# Side chains at an antibody interface with a bacterial transposase

The target is a putative bacterial transposase, possibly a single domain of it: MQRAFKVTLIPNHNQQVLINKTIGCARYVYNRFLALKQELYATEQKTLNYNACSQQLTILKKEIEWLKEVDKFALQNSLKNLETAYKNFFTDLKKSKNKKGVGFPRFKKN

The starting antibody Fv, numbered sequentially along each chain: VH: QVQLVQSGAEVKKPGASVKVSCKAFGYNFTDYVIHWVRQAPGQGLEWVGWINPSKGRTRYAQKFQGRVTMTRDTSISTAYMELSRLRSDDTAVYYCARSNVLQLPYRFSWGQGTMVTVSS VL: DIQMTQSPSSVSASVGDRVTIACQASQYIYFEVNWYQQRPGKAPQLLIYAANVLESGVPSRFSGSGSGTDFTLTINSLQPEDFATYYCQQAFLLPLTFGGGTKLEIK

A model of the two together, with the target as the first chain:
Amino acid sequence: MQRAFKVTLIPNHNQQVLINKTIGCARYVYNRFLALKQELYATEQKTLNYNACSQQLTILKKEIEWLKEVDKFALQNSLKNLETAYKNFFTDLKKSKNKKGVGFPRFKKN
Amino acid sequence: QVQLVQSGAEVKKPGASVKVSCKAFGYNFTDYVIHWVRQAPGQGLEWVGWINPSKGRTRYAQKFQGRVTMTRDTSISTAYMELSRLRSDDTAVYYCARSNVLQLPYRFSWGQGTMVTVSS
Amino acid sequence: DIQMTQSPSSVSASVGDRVTIACQASQYIYFEVNWYQQRPGKAPQLLIYAANVLESGVPSRFSGSGSGTDFTLTINSLQPEDFATYYCQQAFLLPLTFGGGTKLEIK
């Protein structure tokens, strides 16, 4: 017989510091690549998909050591969320008769 | 190694035009944006505009709109900035600088500068 | 456009001194600040990118700090070659705009 368990995390001080860093880095990655996608579209009429963003994140981590301190899946999830937000935007745009109420992805707040 | 080599100093009269060149070495010219930045004697850095060499798309600072034209020749990896209807307050060193829109983090690699003197 | 406000506009200091230069962005730019050194008659040269990462070949007496909107460049134990003008630049959104500069002069 298998049971599912709900586990509540109670972090110690060091775990809380890492969680806060991870949240901040994940938000930075989301907003940095949103800005890059906006700039590239405005300047070159190109869009970046998840794979292109992920390749750029790998390059960025070589330059920015503190991005290596956090879990890589948290950063990759930010890029996946960004990709989903853009896919949802374009899907909503195709379904809207008058395009009202369909907005581009927004920067996450600090 | 990345290098931007600019054309030599120019002396112009008010009302004339000047065209400064910036030849790129050591990288794929069409993969990076070229900015133009000027510096009047004793003053700070002032952004003039940029060109993406791939399709020749440009953006100009509002102050220069209507007087500046940025072009490129991809066959010789060279960017150009032309400023028309010159005034004495256009006297400055004009820099080209490369930045990478597609690779983070953004940072400039600078040419050596071209002195443009506008005097009567 | 993002405006960068740099202070002070000039500073006098002696060899061996510690100097701090401040730069403030008109909006939140995370860590996306570059710092440049410009010697008279020369093009600007990159010192620091991403707020606190030293460019290759830059002496360790240079350091950068800050995030969000407030950034600093610190020079520890000034050397004769450090007397120059320093610029911050935001690197978050195009156009990549500059602070007004800080002239560091020998006392």

Everything said here about structures and binding comes from computational prediction, not measurement.

## CDR-H2 and its neighbouring loops

Round 1. Heavy Asn52 hydrogen-bonds to target Glu44, while heavy Leu102 rests against target Leu40 and makes a backbone hydrogen bond to target Gln56. Would heavy Asn52Ser+Leu102Tyr compromise the binder's hold?

Result: Unlikely; the hold is predicted to tighten, and this design becomes the incumbent, the best so far and the base for further swaps. Ser52 keeps the Glu44 bond and adds one to the backbone of target Thr43, while Tyr102 reaches Glu44 as well as Leu40. This round alone cannot divide the credit.

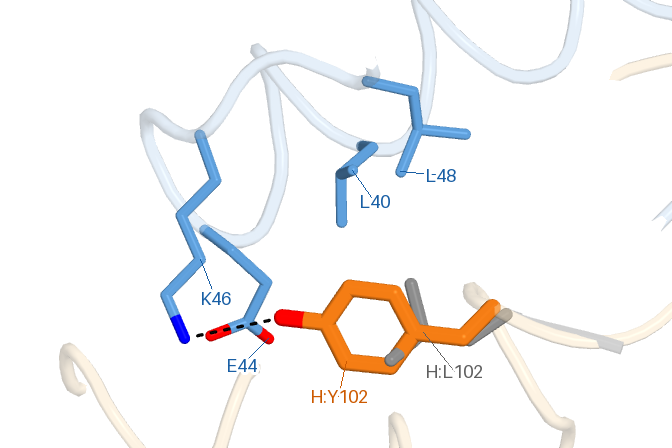
Heavy Leu102Tyr near target Leu40, Glu44 and Leu48, with the old side chain gray, the new one orange and target residues blue. Throughout, dashed lines are the polar contacts of just the one model drawn; the text goes by what most predictions agree on, which may be fewer bonds.

Round 2. Heavy Tyr102 now lies across target Leu40 and Glu44. Does heavy Tyr102Leu give better affinity than the incumbent has?

Result: Yes, predicted affinity is better, and the swap is kept. Leucine settles against target Leu40 and Leu48 without the Gln56 bond, suggesting that this patch prefers an aliphatic partner. Only heavy Asn52Ser now separates the incumbent from the start, so the serine accounts for the net gain.

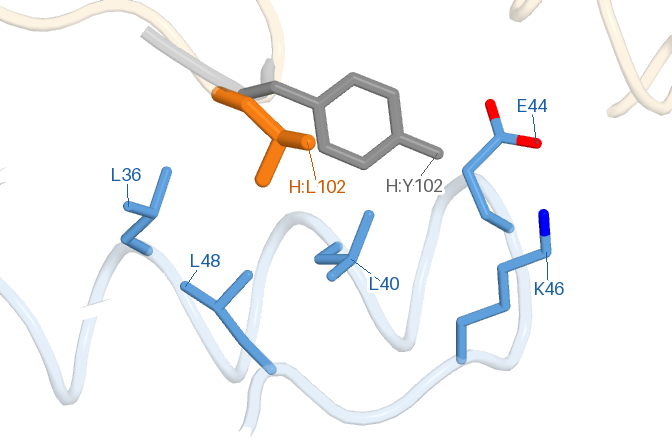
Heavy Tyr102Leu among target Leu36, Leu40, Glu44 and Leu48.

Round 3. Heavy Ser54 hydrogen-bonds to target Glu44, and light Tyr28 leans on target Asn110. Is heavy Ser54Thr + light Tyr28Phe worth making?

Result: Not for binding; no change is expected, and the incumbent stays. Thr54 loses the bond and only grazes Glu44, while Phe28 still meets Asn110. Neither that bond nor the tyrosine hydroxyl seems essential.

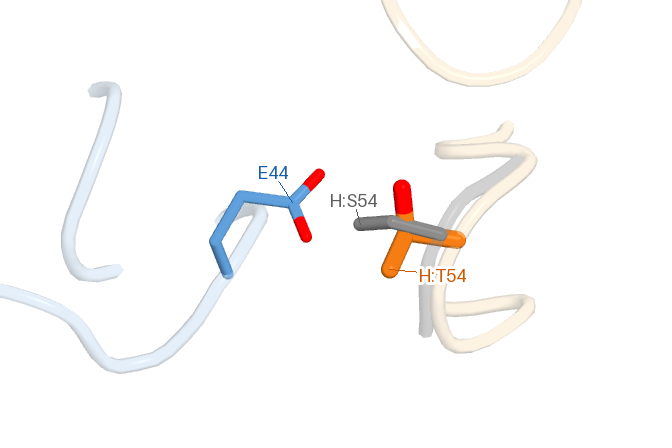
Heavy Ser54Thr beside target Glu44.

Round 4. Light Phe31 nestles against target Tyr28, Ile64 and Trp66. What does light Phe31Asn do to affinity?

Result: It reduces predicted affinity, so phenylalanine remains. Asn31 touches only Trp66. A small polar amide probably covers this hydrophobic patch less well than a ring, at least in this incumbent.

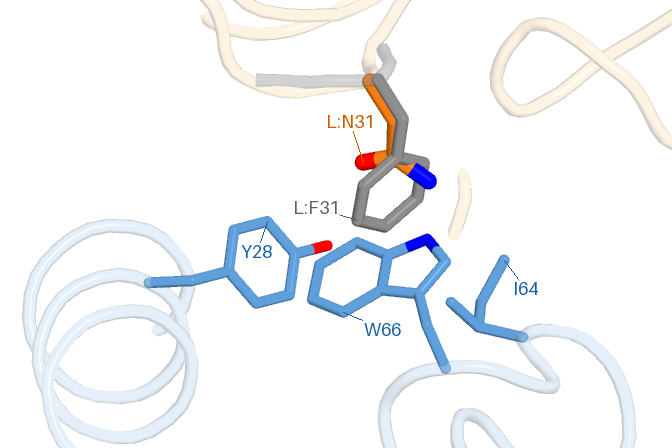
Light Phe31Asn with target Tyr28, Ile64 and Trp66.

## The heavy loops along the target helix

Round 5. Heavy Ser99, in CDR-H3, has no lasting contact with the target. In which direction does heavy Ser99His shift affinity?

Result: Upward; affinity is predicted to rise, and His99 joins the incumbent. The histidine merely brushes target Glu39, but heavy Val101 now meets that residue, and heavy Trp50 and Arg57 reach target Ala42. Heavy Arg107 loses its salt bridge to target Glu63. The benefit may be indirect, with a larger side chain adjusting how the loops sit.

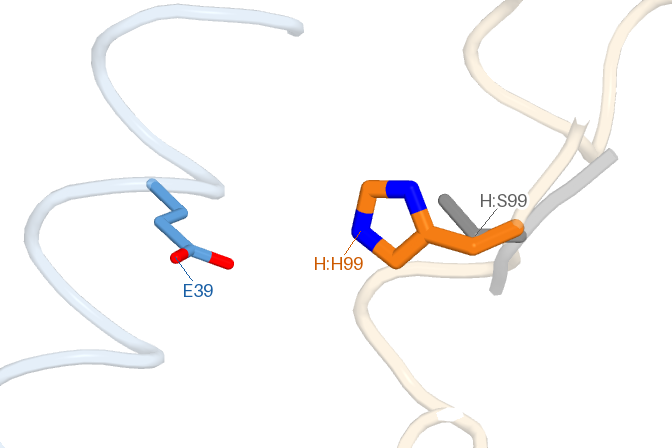
Heavy Ser99His near target Glu39.

Round 6. Heavy Arg57 lies along target Ala42, Thr43 and Gln45, bonding to the Ala42 backbone, and heavy Tyr106 hydrogen-bonds to target Glu39. Would heavy Arg57Asn+Tyr106Arg loosen the hold?

Result: Unlikely; the modelled hold stays about the same, and neither swap is kept. Asn57 retains only the bond to Ala42. Arg106 forms a salt bridge with Glu39 but sits near the positive charge of target Arg32, so attraction and repulsion may cancel.

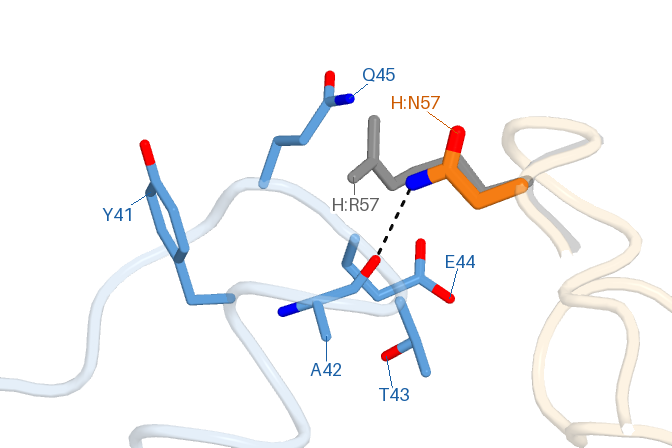
Heavy Arg57Asn alongside target Ala42, Thr43 and Gln45.

## The CDR3 loops around target Arg32 and Leu36

Round 7. Light Phe92 presses against target Asn31, Arg32 and Phe107, and its backbone hydrogen-bonds to Arg32. Does light Phe92Lys improve on the incumbent's affinity?

Result: No, computed affinity is poorer, and the swap is dropped. The backbone bond survives, but the ring's contacts vanish. Lost packing is the likely cost, and a positive charge near Arg32 may add to it.

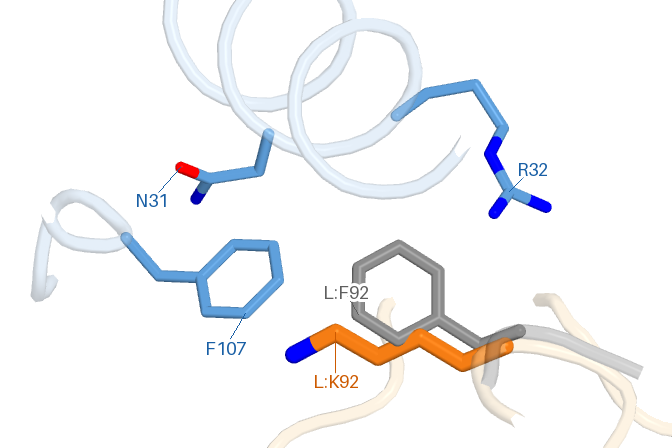
Light Phe92Lys with target Asn31, Arg32 and Phe107.

Round 8. In the incumbent, heavy Leu102 touches target Leu36 and Leu48, and heavy Tyr106 bonds to target Glu39. Is there anything to gain from heavy Leu102Met+Tyr106Arg?

Result: Not in binding, where no change is expected, so the incumbent stands. Met102 keeps both leucine contacts and adds target Gln56, while Arg106 again pairs with Glu39 close to target Arg32. Flexible, nonpolar methionine appears to be a fair substitute for leucine, though it is not tested alone.

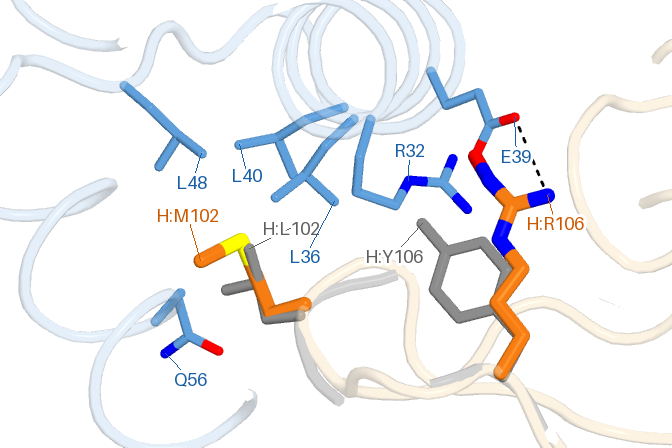
Heavy Leu102Met+Tyr106Arg among target Arg32, Leu36, Glu39, Leu48 and Gln56.

Round 9. Consider the same heavy Leu102, against target Leu36 and Leu48. What does heavy Leu102His do to affinity?

Result: It lowers modelled affinity, and leucine stays. His102 trades both contacts for target Leu40 and a backbone bond to target Gln56. Tyrosine made those contacts too and also trailed leucine, which suggests that rings with polar groups suit this leucine-rich surface less well.

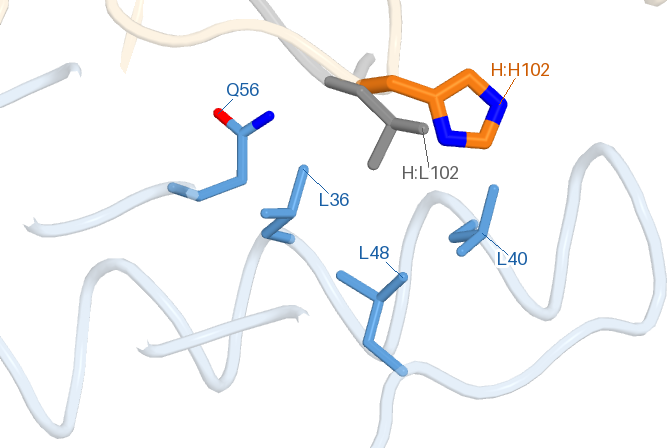
Heavy Leu102His with target Leu36, Leu40, Leu48 and Gln56.

Round 10. Heavy Tyr106 both touches and hydrogen-bonds to target Glu39. Which way does heavy Tyr106Asn move affinity?

Result: Neither way; predicted affinity is about unchanged, and the incumbent remains. Asn106 leaves Glu39 and just skims target Arg32. Heavy Arg107 regains its salt bridge to target Glu63 and heavy Pro105 meets target Leu60, which may compensate, or the tyrosine may simply contribute little.

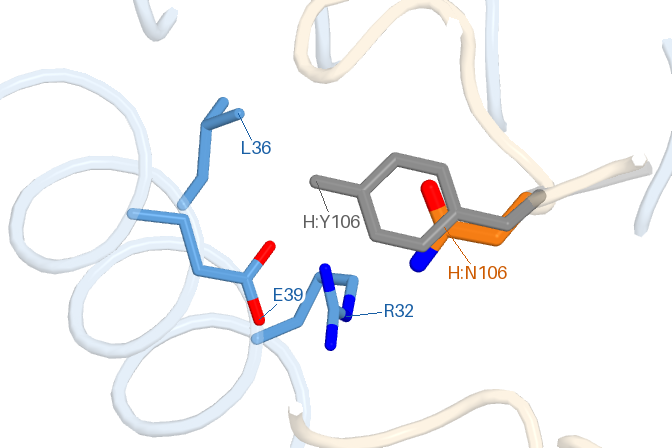
Heavy Tyr106Asn near target Arg32, Leu36 and Glu39.

Round 11. Light Val53, in CDR-L2, hardly reaches target Glu63, whereas light Phe92 covers target Asn31, Arg32 and Phe107. Would light Val53Thr+Phe92Asn compromise the hold?

Result: Yes, a weaker hold is predicted, and the pair is set aside. Thr53 makes no stable contact, and Asn92 keeps only the backbone bond to Arg32. Round 7 makes the missing ring the likelier cause, although a share for Thr53 cannot be excluded.

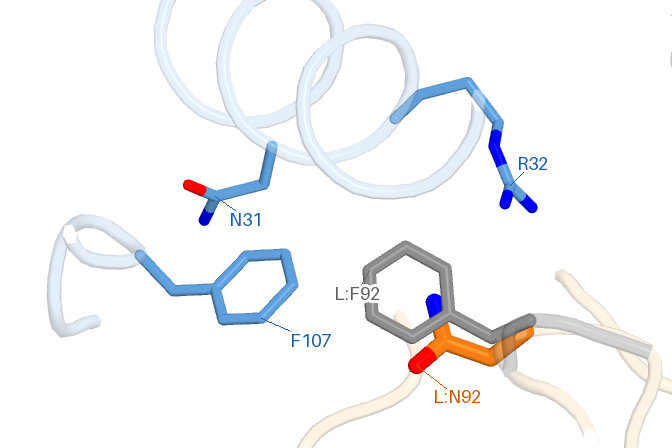
Light Phe92Asn beside target Asn31, Arg32 and Phe107.

## CDR-L1 and target Tyr28

Round 12. Light Phe31 still sits against target Tyr28, Ile64 and Trp66, but the incumbent now carries heavy His99. Does light Phe31Asn give better affinity in this setting?

Result: No, predicted affinity is about equal, and the swap is not kept. Asn31 again touches only Trp66, yet the penalty of round 4 is absent. Light Glu32 and Phe92 gain packing against target Arg32 and Ala35 respectively, while CDR-H3 loses contacts, so the structures do not clearly explain the difference.

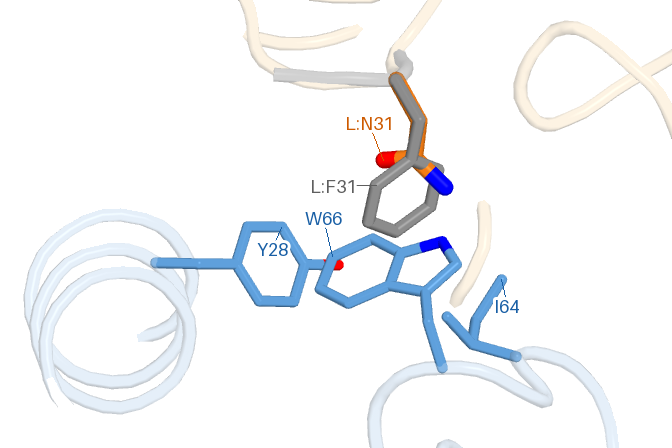
Light Phe31Asn facing target Tyr28, Ile64 and Trp66.

Round 13. Light Tyr30 lies against target Tyr28 and Asn31 and hydrogen-bonds to target Asn31 and Asn110. What happens to affinity with light Tyr30Leu?

Result: It is predicted to fall, so tyrosine stays. Leu30 touches target Tyr28 and Trp66 but makes neither hydrogen bond. This partly polar site probably rewards a side chain that can both pack and bond, and leucine can only pack.

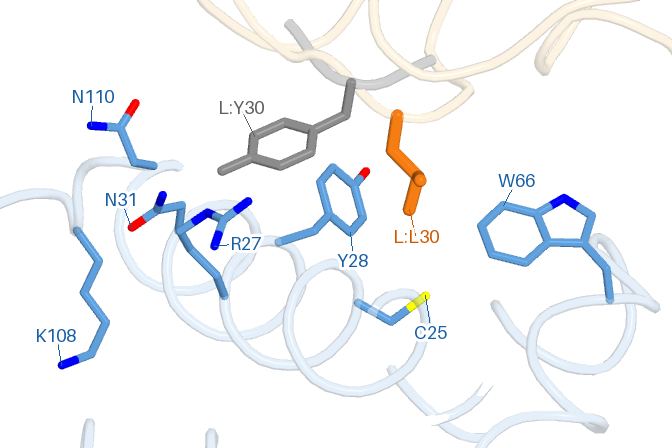
Light Tyr30Leu among target Tyr28, Asn31, Trp66 and Asn110.

## CDR-H3 and CDR-L3 against the target helices

Round 14. Heavy Leu104 is tucked among target Arg32, Phe33, Leu36 and Leu60, while light Val53 grazes target Glu63. In which direction does heavy Leu104Ser + light Val53Ser shift affinity?

Result: Steeply downward in the prediction, and the incumbent stands. Ser104 has no persistent target contact, whereas Ser53 grazes Glu63 much as valine did. The swaps are not separated, but the likeliest explanation is that small, polar serine leaves a hydrophobic pocket unfilled at heavy 104.

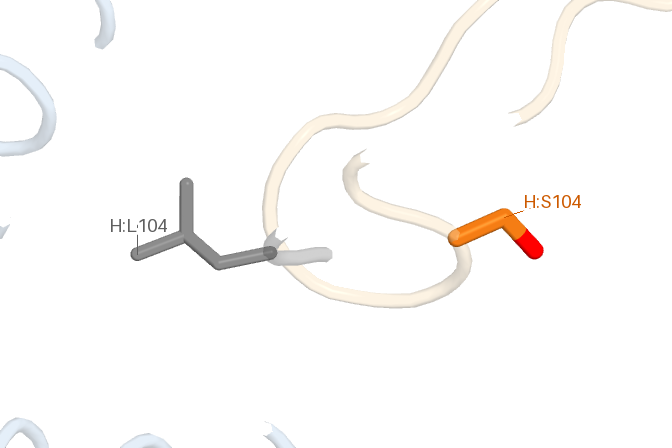
Heavy Leu104Ser, with the old binder laid onto the new pose.

Round 15. Light Leu94 rests on target Glu39 and bonds to it through the backbone. Is light Leu94Ile worth it?

Result: Not for binding; no change is expected, and leucine is retained. Ile94 still touches Glu39, though the backbone bond is lost. A nonpolar side chain of the same size seems to be enough here.

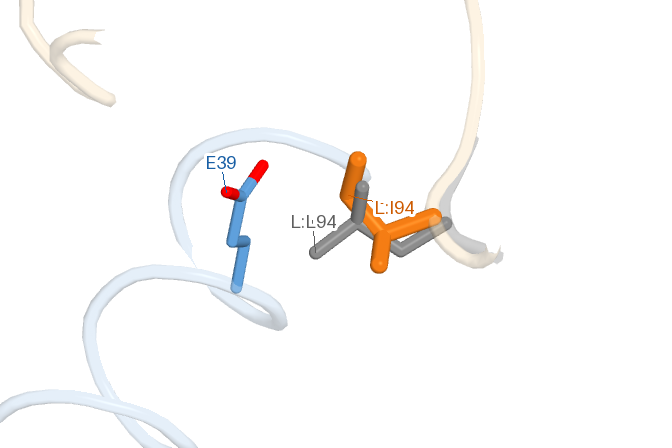
Light Leu94Ile next to target Glu39.

Round 16. Heavy Pro105 sits against target Glu63. Would heavy Pro105Gly weaken the hold?

Result: Yes, a far weaker hold is predicted, and proline stays. Gly105 only brushes target Arg32, heavy Leu104 loses target Leu36, and light Tyr49 loses its hydrogen bond to Glu63. Proline restricts the backbone where glycine frees it, so the proline may keep the loop in a shape that seats Leu104.

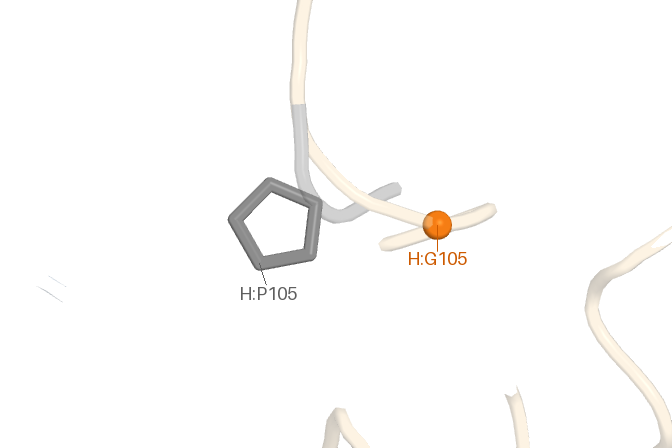
Heavy Pro105Gly, with the old binder superimposed on the new pose.

Round 17. Return to light Phe92 and its contacts with target Asn31, Arg32 and Phe107. Does light Phe92Gln give better affinity than the incumbent has?

Result: No, computed affinity is far poorer, and the swap is dropped. Like lysine and asparagine, glutamine keeps only the backbone bond to Arg32, again pointing to the ring's packing. Heavy Leu104 also loses target Leu36, but that happens in neutral rounds too, so the larger penalty is unexplained.

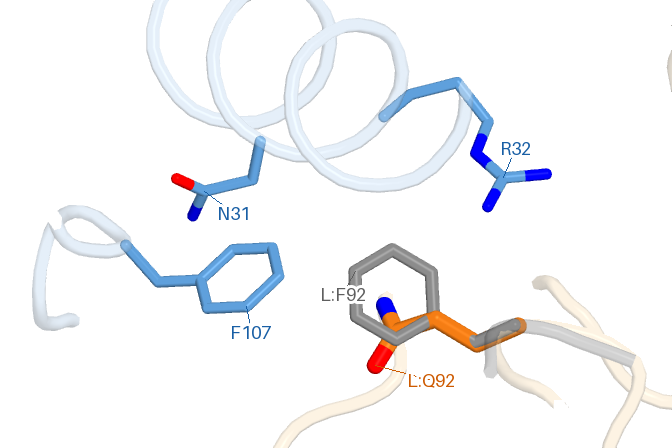
Light Phe92Gln near target Asn31, Arg32 and Phe107.

## The whole interface

The best design of the series is the incumbent from round 5, carrying heavy Asn52Ser+Ser99His: VH: QVQLVQSGAEVKKPGASVKVSCKAFGYNFTDYVIHWVRQAPGQGLEWVGWISPSKGRTRYAQKFQGRVTMTRDTSISTAYMELSRLRSDDTAVYYCARHNVLQLPYRFSWGQGTMVTVSS VL: DIQMTQSPSSVSASVGDRVTIACQASQYIYFEVNWYQQRPGKAPQLLIYAANVLESGVPSRFSGSGSGTDFTLTINSLQPEDFATYYCQQAFLLPLTFGGGTKLEIK

It is predicted to bind far better than the start, and its interface is modelled with moderate confidence.

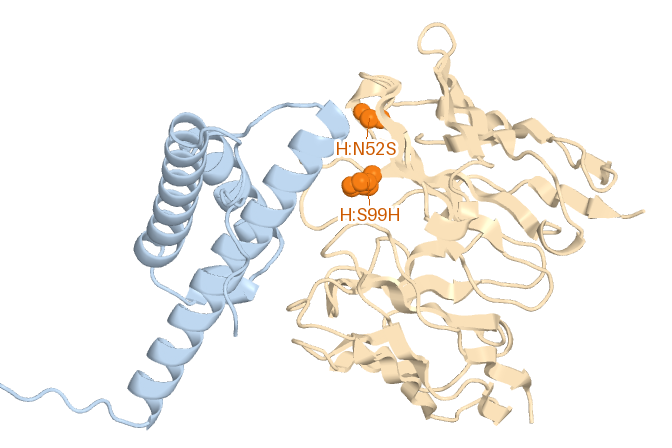
The whole final complex, with the target pale blue, the binder pale orange and the side chains that differ from the start as orange spheres.

So what does this target want from a binder? On the heavy chain, the predictions favor nonpolar side chains against its hydrophobic surface: leucine at 104 among target Phe33, Leu36 and Leu60, proline beside it at 105, and leucine or perhaps methionine at 102. They also favor a small hydrogen-bonding serine at 52, facing target Thr43 and Glu44, and histidine at 99, whose effect seems indirect.

On the light chain, they favor aromatic rings: phenylalanine at 92 against target Arg32 and Phe107, and tyrosine at 30 bonding to target Asn31 and Asn110. Phenylalanine is the safer choice at light 31, although its advantage appears in only one of two backgrounds.

Heavy 54, 57 and 106 and light 28 and 94 tolerate the swaps tried, several of them only tested in pairs, and an added salt bridge to target Glu39 brings no evident gain. The predictions argue against polar replacements for light Phe92, leucine at light 30, tyrosine or histidine at heavy 102, glycine at heavy 105 and, most likely, a small polar residue at heavy 104.